Q: The target is the UPF0235 protein VR73_04485 from Gammaproteobacteria, possibly just one domain of it. The binder is a 63-residue minibinder. How does the starting design sit on the target?
Target sequence: MYRASDTQTVSFVATDRGNLLLHCHIQPKASRDAIVGIHDGRLKVQVASPPLDGKANEQLIRFLAKTLGVAKSRVTLVRGHSSRFKTLLIDGLDRLPDDFPCQP
Starting binder sequence: QSEIEYEPDPEELEFERMFDILTRRLIEAKRRGDRRMARIARNLIARADKEFEAFMRERRANQ

Modelled complex:
Amino acid sequence: MYRASDTQTVSFVATDRGNLLLHCHIQPKASRDAIVGIHDGRLKVQVASPPLDGKANEQLIRFLAKTLGVAKSRVTLVRGHSSRFKTLLIDGLDRLPDDFPCQP
Amino acid sequence: QSEIEYEPDPEELEFERMFDILTRRLIEAKRRGDRRMARIARNLIARADKEFEAFMRERRANQ
């Protein structure tokens, strides 16, 4: 949805028919869950969980749902099940909350 | 470059099309309150995602 004037102009959030897509870069094995910034067009998220298991994905979903103020059932992992590059769909949310830690 | 830097090969484009179709089905199932179809769509997305990851791993090994 954005003008492609150069390769560094990207947003970690997109809208799709009244839903949000969050494009994330996950850092597992962190000491705590935290949003730590934007890198290469992806929201960089630390997760306090071992990598490469379903606990890391579940922890990420729980953390993002809490941060967005939505029920966990509204957050679905749609890409990157076994990758640090993940895309999550947020059902029924068409913009980030004003108090979200990072804005595009 | 005009729109996007990368020109994915045809197989990558097929995976992207598959993800779009399955995500749309998930959204529709949720809007209709069809929990069974939503679960099926989520499972198909996870399976397609694993196949995509394997495809990309194989492609990198051949480059």
């Amino acid at each position: 949805m954005y003008r492609a004037s150069d390769t560094q102009t990207v947003s970690f959030v997109a809208t799709d028919r009244g839903n949000l897509l969050l494009h994330c870069h996950i850092q597992p094995k962190a000491s705590r869950d935290a949003i730590v910034g934007i890198h290469d067009g992806r929201l960089k998220v630390q997760v306090a969980s071992p990598p490469l298991d379903g606990k890391a994905n579940e922890q990420l979903i729980r953390f993002l749902a809490k941060t967005l103020g939505v029920a966990k059932s509204r957050v679905t992992l749609v890409r990157g099940h076994s990758s640090r590059f993940k895309t999550l769909l947020i059902d029924g949310l068409d913009r980030l909350p004003d108090d979200f830690p990072c804005q595009p | 470059q005009s729109e996007i830097e990368y020109e994915p090969d045809p197989e990558e484009l097929e995976f992207e099309r598959m993800f779009d179709i399955l995500t749309r089905r998930l959204i529709e199932a949720k809007r209709r309150g069809d929990r069974r179809m939503a679960r099926i769509a989520r499972n198909l997305i996870a399976r397609a995602d694993k196949e995509f990851e394997a495809f990309m791993r194989e492609r990198r090994a051949n480059q």

A: Its pose is uncertain: the model doesn't place it on the target with confidence, so no starting contact can be trusted. The binder itself has two helices joined by a short turn, and the questions below mostly concern side chains along them. Both the structures and the binding effects discussed here are computed estimates, and no experiment has tested them.

Q: Take the mutant with Met18Leu in the binder's first helix and Ala46Phe in its second. How does it compare with the starting design?

A: Predicted binding is improved, and this mutant becomes the template. Binder Phe46 now packs against target His81, while Leu18 has no steady contact with the target. Phenylalanine offers a broad aromatic surface that alanine lacks, which probably helps at His81. Still, the two replacements arrived together, and without a reliable earlier pose the gain can't be divided between them.

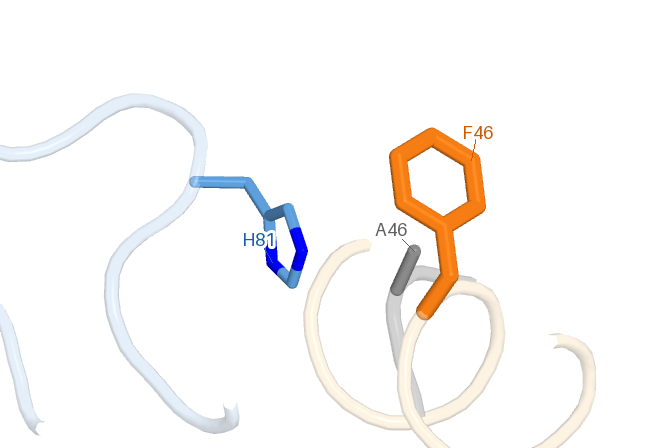
Binder Ala46Phe beside target His81, with the old side chain in gray, the new one in orange and the target's residues in blue. These views use one predicted model apiece and draw its polar contacts as dashes; only those that persist from model to model count as bonds in the text.

Q: On that template, what does Ile27Val do? Residue 27 is in the binder's first helix, against target Asn19 and Leu89.

A: Predicted binding is unchanged, so the template stays as it is. Valine still packs on both Asn19 and Leu89, and the neighboring binder residue Leu26 also comes to rest on Leu89. Valine is only slightly smaller than isoleucine and just as nonpolar, which likely explains why so little changes.

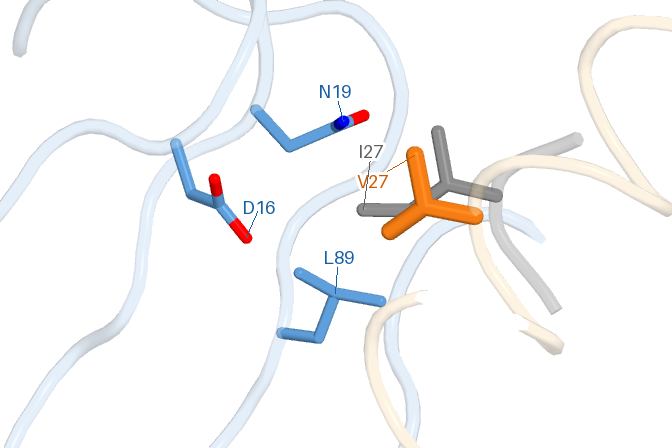
Binder Ile27Val, shown with target Asp16, Asn19 and Leu89.

Q: Now a mutant with four replacements: Phe19Asn, Ile27Val and Lys30Glu in the first helix, and Asp49Gly in the second.

A: The calculation strongly disfavors it, and the template is kept. In the template, Phe19 packs on target Arg79, and the Lys30 side chain hydrogen-bonds to the backbone of Ser73. Asp49 packs on Arg79 and His81 and hydrogen-bonds to the His81 side chain and to the backbone of Gly80 and His81. The mutant has no reliable pose to set against this. Glycine has no side chain to make Asp49's hydrogen bonds, a likely part of the loss, but the share of each replacement is unknown.

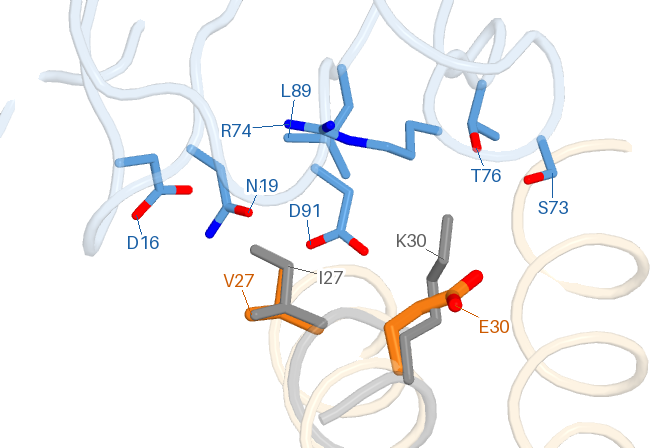
Binder Lys30Glu and Ile27Val laid onto the earlier design's pose, with target Asp16, Asn19, Ser73, Arg74, Thr76, Leu89 and Asp91.

Q: What about Arg42Gln together with Ile45Lys, both in the second helix?

A: This mutant ranks far lower than the template, which carries on. Arg42 had been packing on target Thr76 and Ile45 on target Val78; neither contact can be confirmed in the mutant. Lysine puts a charge where a nonpolar side chain met nonpolar Val78, a plausible source of trouble, though the pair doesn't show which replacement matters more.

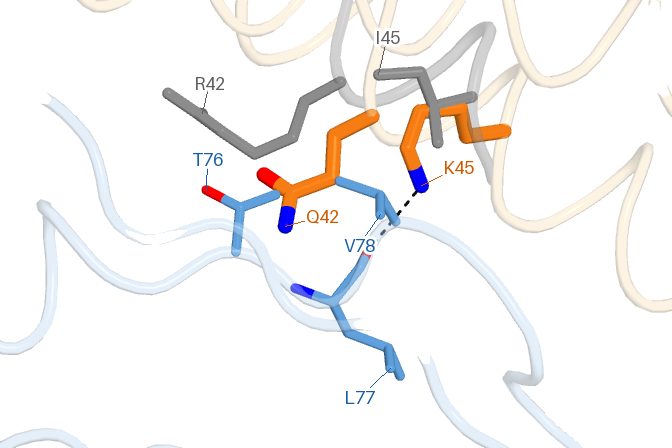
Binder Ile45Lys and Arg42Gln near target Thr76, Leu77 and Val78.

Q: And Arg42Met by itself?

A: Predicted binding is unchanged, and the template remains. Methionine packs on Thr76 just as arginine did, so this contact probably doesn't depend on a positive charge. Elsewhere, binder Thr23 loses its packing on target Leu89, while binder Asp20 no longer sits close to the like-charged target Asp16.

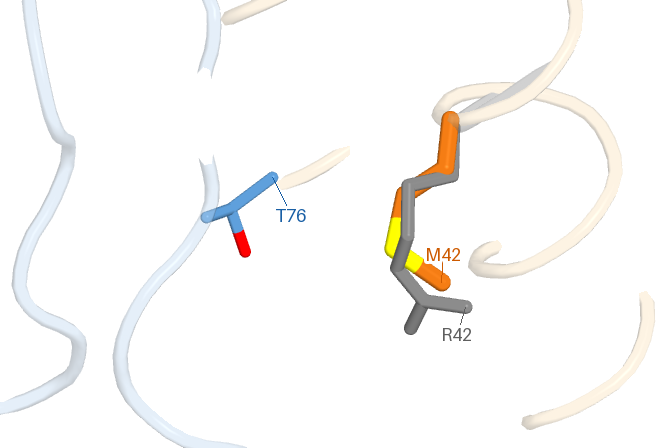
Binder Arg42Met against target Thr76.

Q: Next, Phe19Val, Asp20Trp and Arg24Lys in the first helix, with Glu53Gln in the second.

A: Predicted binding is greatly reduced, so the template holds. There, Phe19 packs on Arg79, while Asp20 and Arg24 lie near target residues of their own charge, Asp16 and Arg17. Glu53 packs on Gly80 and Ser82, and its side chain hydrogen-bonds to Ser82 and to the backbone of His81 and Ser82. Valine is smaller than phenylalanine and may cover Arg79 less well. With four replacements and no dependable pose, that remains only one candidate cause.

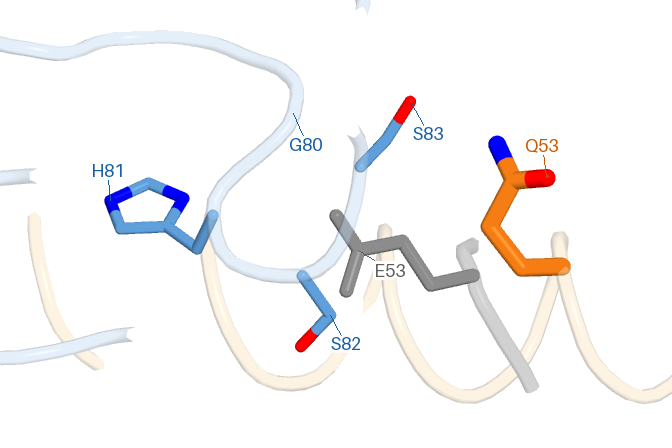
Binder Glu53Gln near target Gly80, His81, Ser82 and Ser83.

Q: What if only Ile45 changes, to phenylalanine?

A: Ile45Phe is disfavored by the calculation, and the template is retained. Isoleucine packs on target Val78, but the mutant's pose is too uncertain to show what phenylalanine does there. Both side chains are nonpolar, so the larger ring may simply fit this spot poorly.

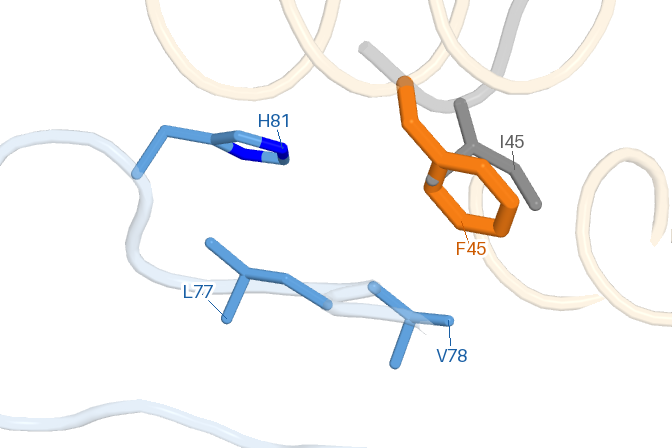
Binder Ile45Phe near target Leu77, Val78 and His81.

Q: Consider Phe19Tyr with Leu26Ile, both in the first helix.

A: This mutant ranks lower than the template, which stays in place. The template has Phe19 on target Arg79 and Leu26 on target Thr76, and neither contact can be followed into the mutant. Tyrosine adds a polar hydroxyl to the ring, which may not suit this position, but Leu26Ile could equally be responsible.

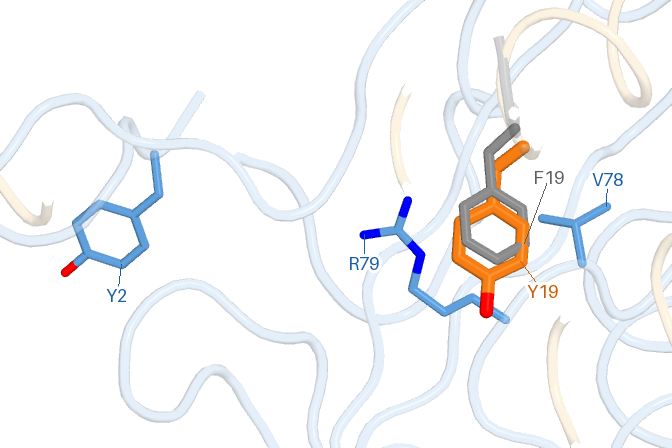
Binder Phe19Tyr near target Tyr2, Val78 and Arg79.

Q: The same kind of replacement can be made in the second helix: Phe52Tyr, alone.

A: Here predicted binding is unchanged, and the template is not replaced. Residue 52 makes only slight contact with target Arg79, before and after, so the added hydroxyl probably has little to disturb. Nearby, binder Glu53 loses its hydrogen bond to the backbone of Ser82, without a visible effect on the ranking.

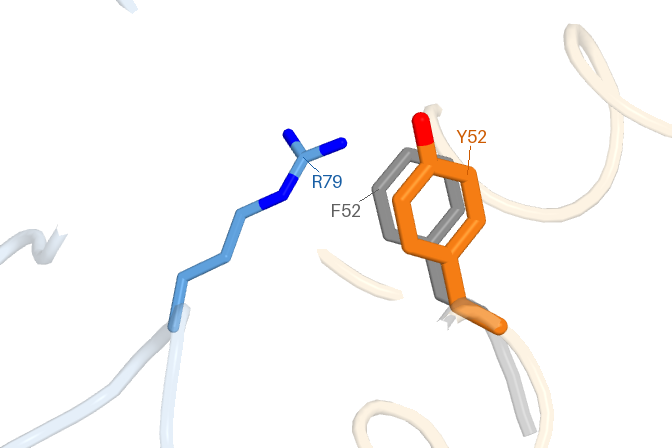
Binder Phe52Tyr near target Arg79.

Q: How does a mutant with Phe19Trp, Arg24Phe, Ile27Leu and Lys30Glu fare, all in the first helix?

A: Its predicted binding is reduced, and the template is kept. The affected contacts are Phe19 on Arg79, Ile27 on Asn19 and Leu89, and the Lys30 hydrogen bond to the backbone of Ser73; Arg24 sits near the like-charged Arg17. The mutant lacks a trustworthy pose. Tryptophan is bulkier than phenylalanine and may crowd the site, but nothing here separates the four effects.

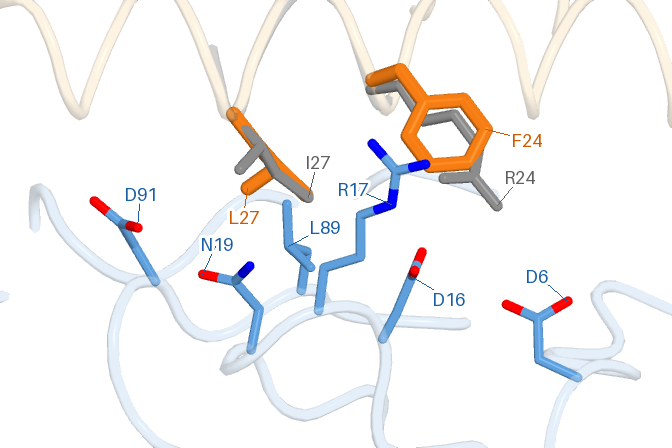
Binder Arg24Phe and Ile27Leu laid onto the earlier design's pose, with target Asp6, Asp16, Arg17, Asn19, Leu89 and Asp91.

Q: And Phe19Met with Lys30Phe?

A: The pair is disfavored by the calculation, leaving the template in place, and this time the new contacts can be read. Met19 only grazes target Val78 and Arg79. Phe30 packs on target Asp91, but its nonpolar side chain can't make lysine's hydrogen bond to the Ser73 backbone, a likely cost. Other contacts shift too: binder Phe15 now packs on Arg79, Arg42 hydrogen-bonds to the Ser73 backbone, Ile27 trades Leu89 for Arg17, and Thr23 leaves Leu89. The new contacts evidently don't make up for what is lost.

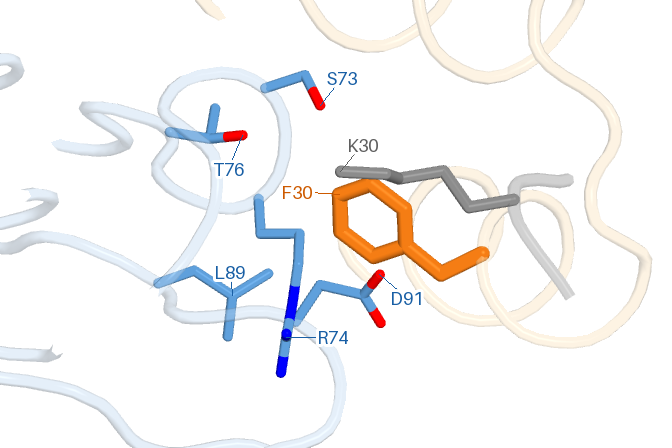
Binder Lys30Phe near target Ser73, Arg74, Thr76, Leu89 and Asp91.

Q: What about Phe19Val, Thr23Asp and Lys30Tyr in the first helix, plus Asp49Asn in the second?

A: Predicted binding falls a long way, and the template stands. In it, Phe19 packs on Arg79, Thr23 on Leu89, Lys30 bonds to the Ser73 backbone, and Asp49 makes its cluster of contacts with Arg79, Gly80 and His81. None can be confirmed in the mutant. Aspartate at 23 would set a charge against nonpolar Leu89, which may hurt, but again the blame can't be assigned.

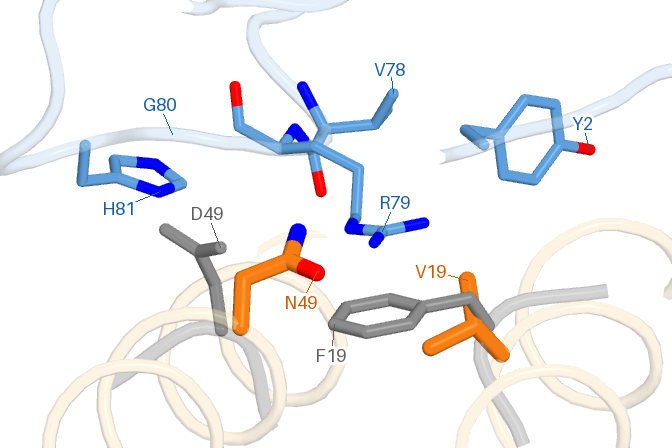
Binder Asp49Asn and Phe19Val laid onto the earlier design's pose, with target Tyr2, Val78, Arg79, Gly80 and His81.

Q: Arg24 lies near target Arg17. What does Arg24Lys do alone?

A: Predicted binding is unchanged, and the template stays. Lys24 packs on Arg17, but it is as positively charged as the arginine it replaces. Any repulsion between like charges therefore probably persists.

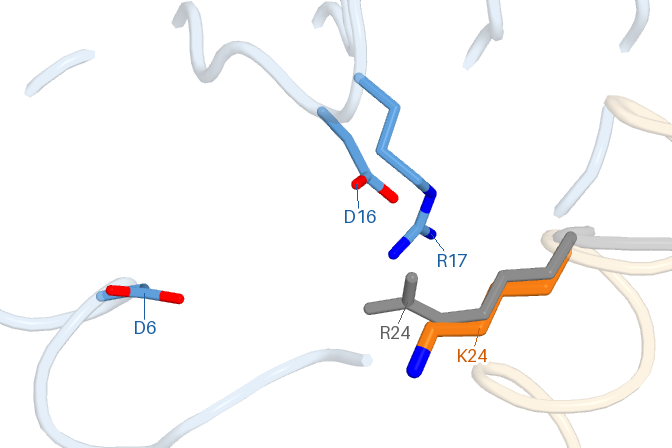
Binder Arg24Lys near target Asp6, Asp16 and Arg17.

Q: And Arg24Gly?

A: Arg24Gly is strongly favored by the calculation, and the mutant becomes the new template. Gly24 just brushes Arg17, and binder Thr23 gives up its packing on Leu89, so the gain doesn't come from added contacts. More likely it comes from removing a positive charge beside Arg17, which would also fit the lack of change with lysine.

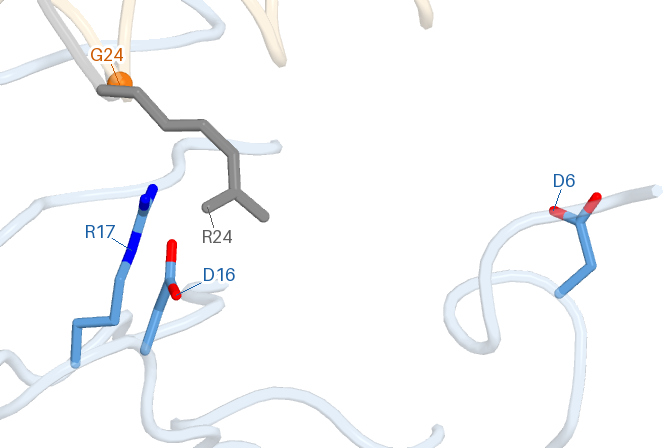
Binder Arg24Gly near target Asp6, Asp16 and Arg17.

Q: With Gly24 in the template, what does Glu7Pro do, in the loop before the first helix?

A: Predicted binding is unchanged, and the template is kept. Glu7 makes only a faint contact with target Tyr2, and Pro7 makes no steady one. There was probably little here to lose.

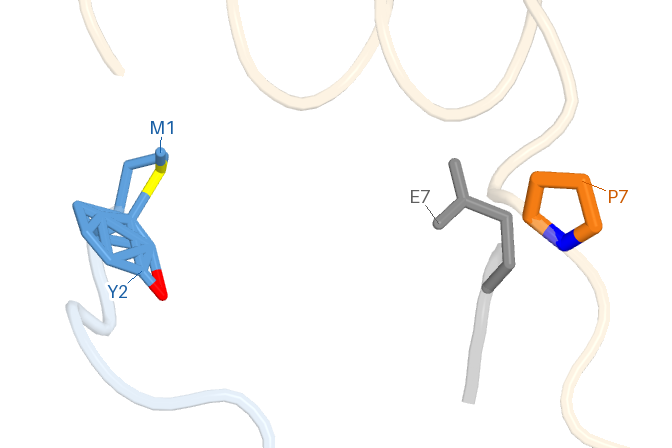
Binder Glu7Pro near target Met1 and Tyr2.

Q: Back to position 27: what does Ile27Glu do alone?

A: This mutant ranks far lower, and the template is unchanged. Ile27 packs on Asn19 and Leu89, and the mutant has no firm pose to compare. Glutamate brings a negative charge to a spot where a nonpolar side chain met Leu89, the likely reason for the loss.

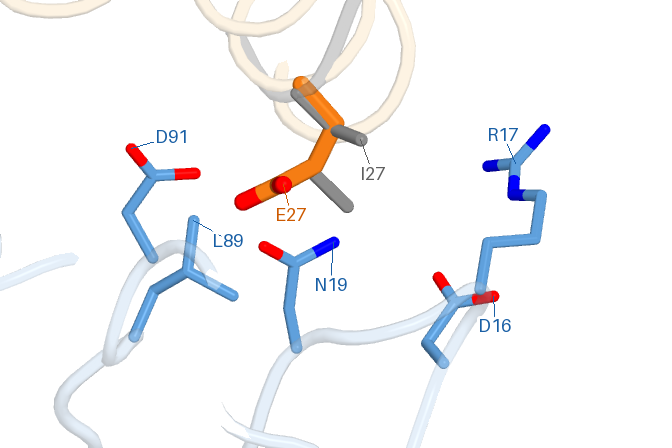
Binder Ile27Glu laid onto the earlier design's pose, with target Asp16, Arg17, Asn19, Leu89 and Asp91.

Q: And Gly24Asp combined with Ile27Ala?

A: Predicted binding is greatly reduced, so the template remains. Gly24 had only a light touch on Arg17, while Ile27 packed on Asn19 and Leu89. Alanine is much smaller than isoleucine and probably covers less of that surface. The effect of Asp24 can't be separated from it.

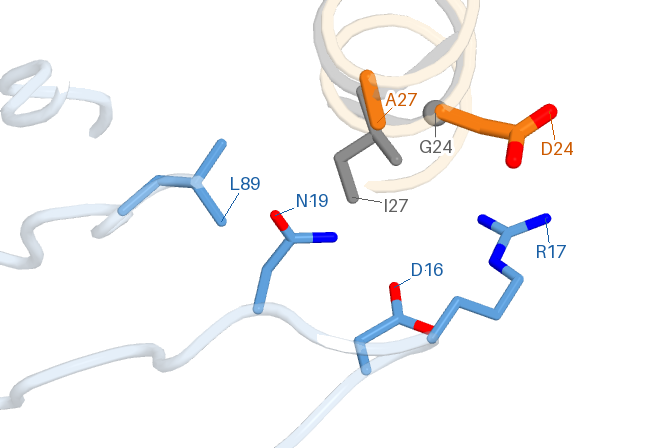
Binder Ile27Ala and Gly24Asp laid onto the earlier design's pose, with target Asp16, Arg17, Asn19 and Leu89.

Q: Now Glu3Gly in the leading loop, Asp20Ser in the first helix, and Lys50Gln with Phe52Tyr in the second.

A: Predicted binding is improved, and this mutant replaces the template. Residue 20, which had no steady contact as aspartate, now hydrogen-bonds through its backbone to target Arg17, and Thr23 packs on Leu89 again. Against that, Gln50 loses the hydrogen bond Lys50 made to Ser82. Residue 3 touches nothing steadily in either form, and Tyr52 still only skims Arg79. The contacts gained may outweigh the one lost, but no single replacement can claim the improvement.

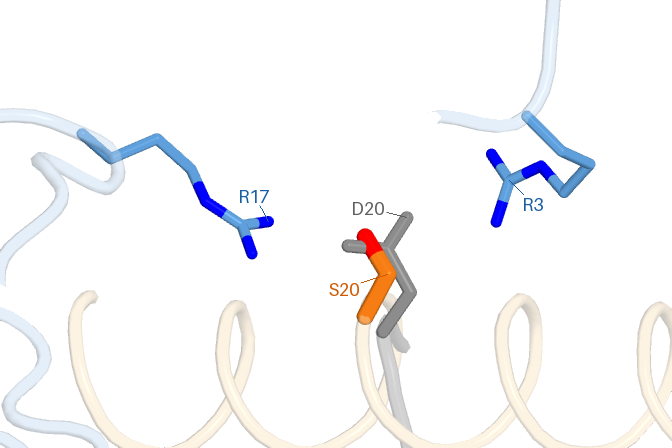
Binder Asp20Ser near target Arg3 and Arg17.

Q: Which design is the overall best, and how does it differ from the start?

A: It is this last mutant, which carries Glu3Gly, Met18Leu, Asp20Ser, Arg24Gly, Ala46Phe, Lys50Gln and Phe52Tyr. It ranks far higher than the starting design, and its modeled pose is now confident. Its sequence is: QSGIEYEPDPEELEFERLFSILTGRLIEAKRRGDRRMARIARNLIFRADQEYEAFMRERRANQ

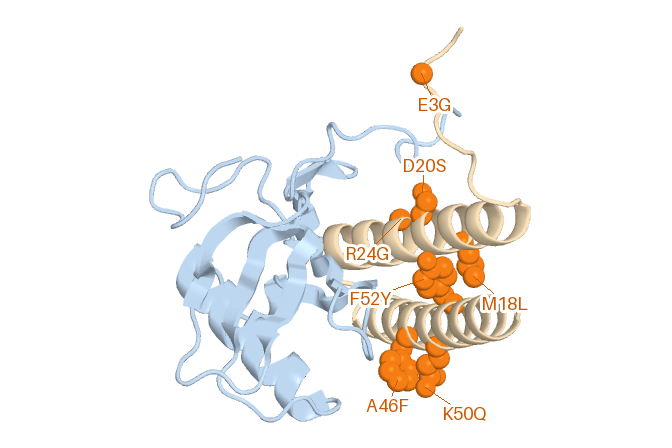
The whole final complex, with the target in pale blue, the binder in pale orange and the side chains that differ from the start as orange spheres.

Q: So what does this target want from a binder?

A: The predictions favor a nonpolar face on the first helix. Position 27, against Asn19 and Leu89, accepts isoleucine or valine, while glutamate is clearly disfavored; leucine and alanine ranked lower only in company. Phe19, on Arg79, looks worth keeping: every mutant that changed it ranked lower, though always with other replacements. The same caution applies to Lys30, which bonds to the Ser73 backbone and packs on Asp91.

On the second helix, Ile45 suits Val78 better than phenylalanine does. Position 42 needs reach more than charge, since arginine and methionine both pack on Thr76 and rank alike. Phe46 on His81 came in with a favored pair. Asp49, with its hydrogen bonds around Gly80 and His81, was changed only in mutants that ranked far lower, so keeping it is the cautious choice.

The clearest thing to avoid is positive charge at position 24, beside Arg17, where glycine is strongly favored over arginine. Charges set against the nonpolar patches at Leu89 and Val78 also look unwise, most clearly at position 27. Positions with faint contacts, such as 7 and 52, tolerate the single replacements tried and seem to offer little to gain.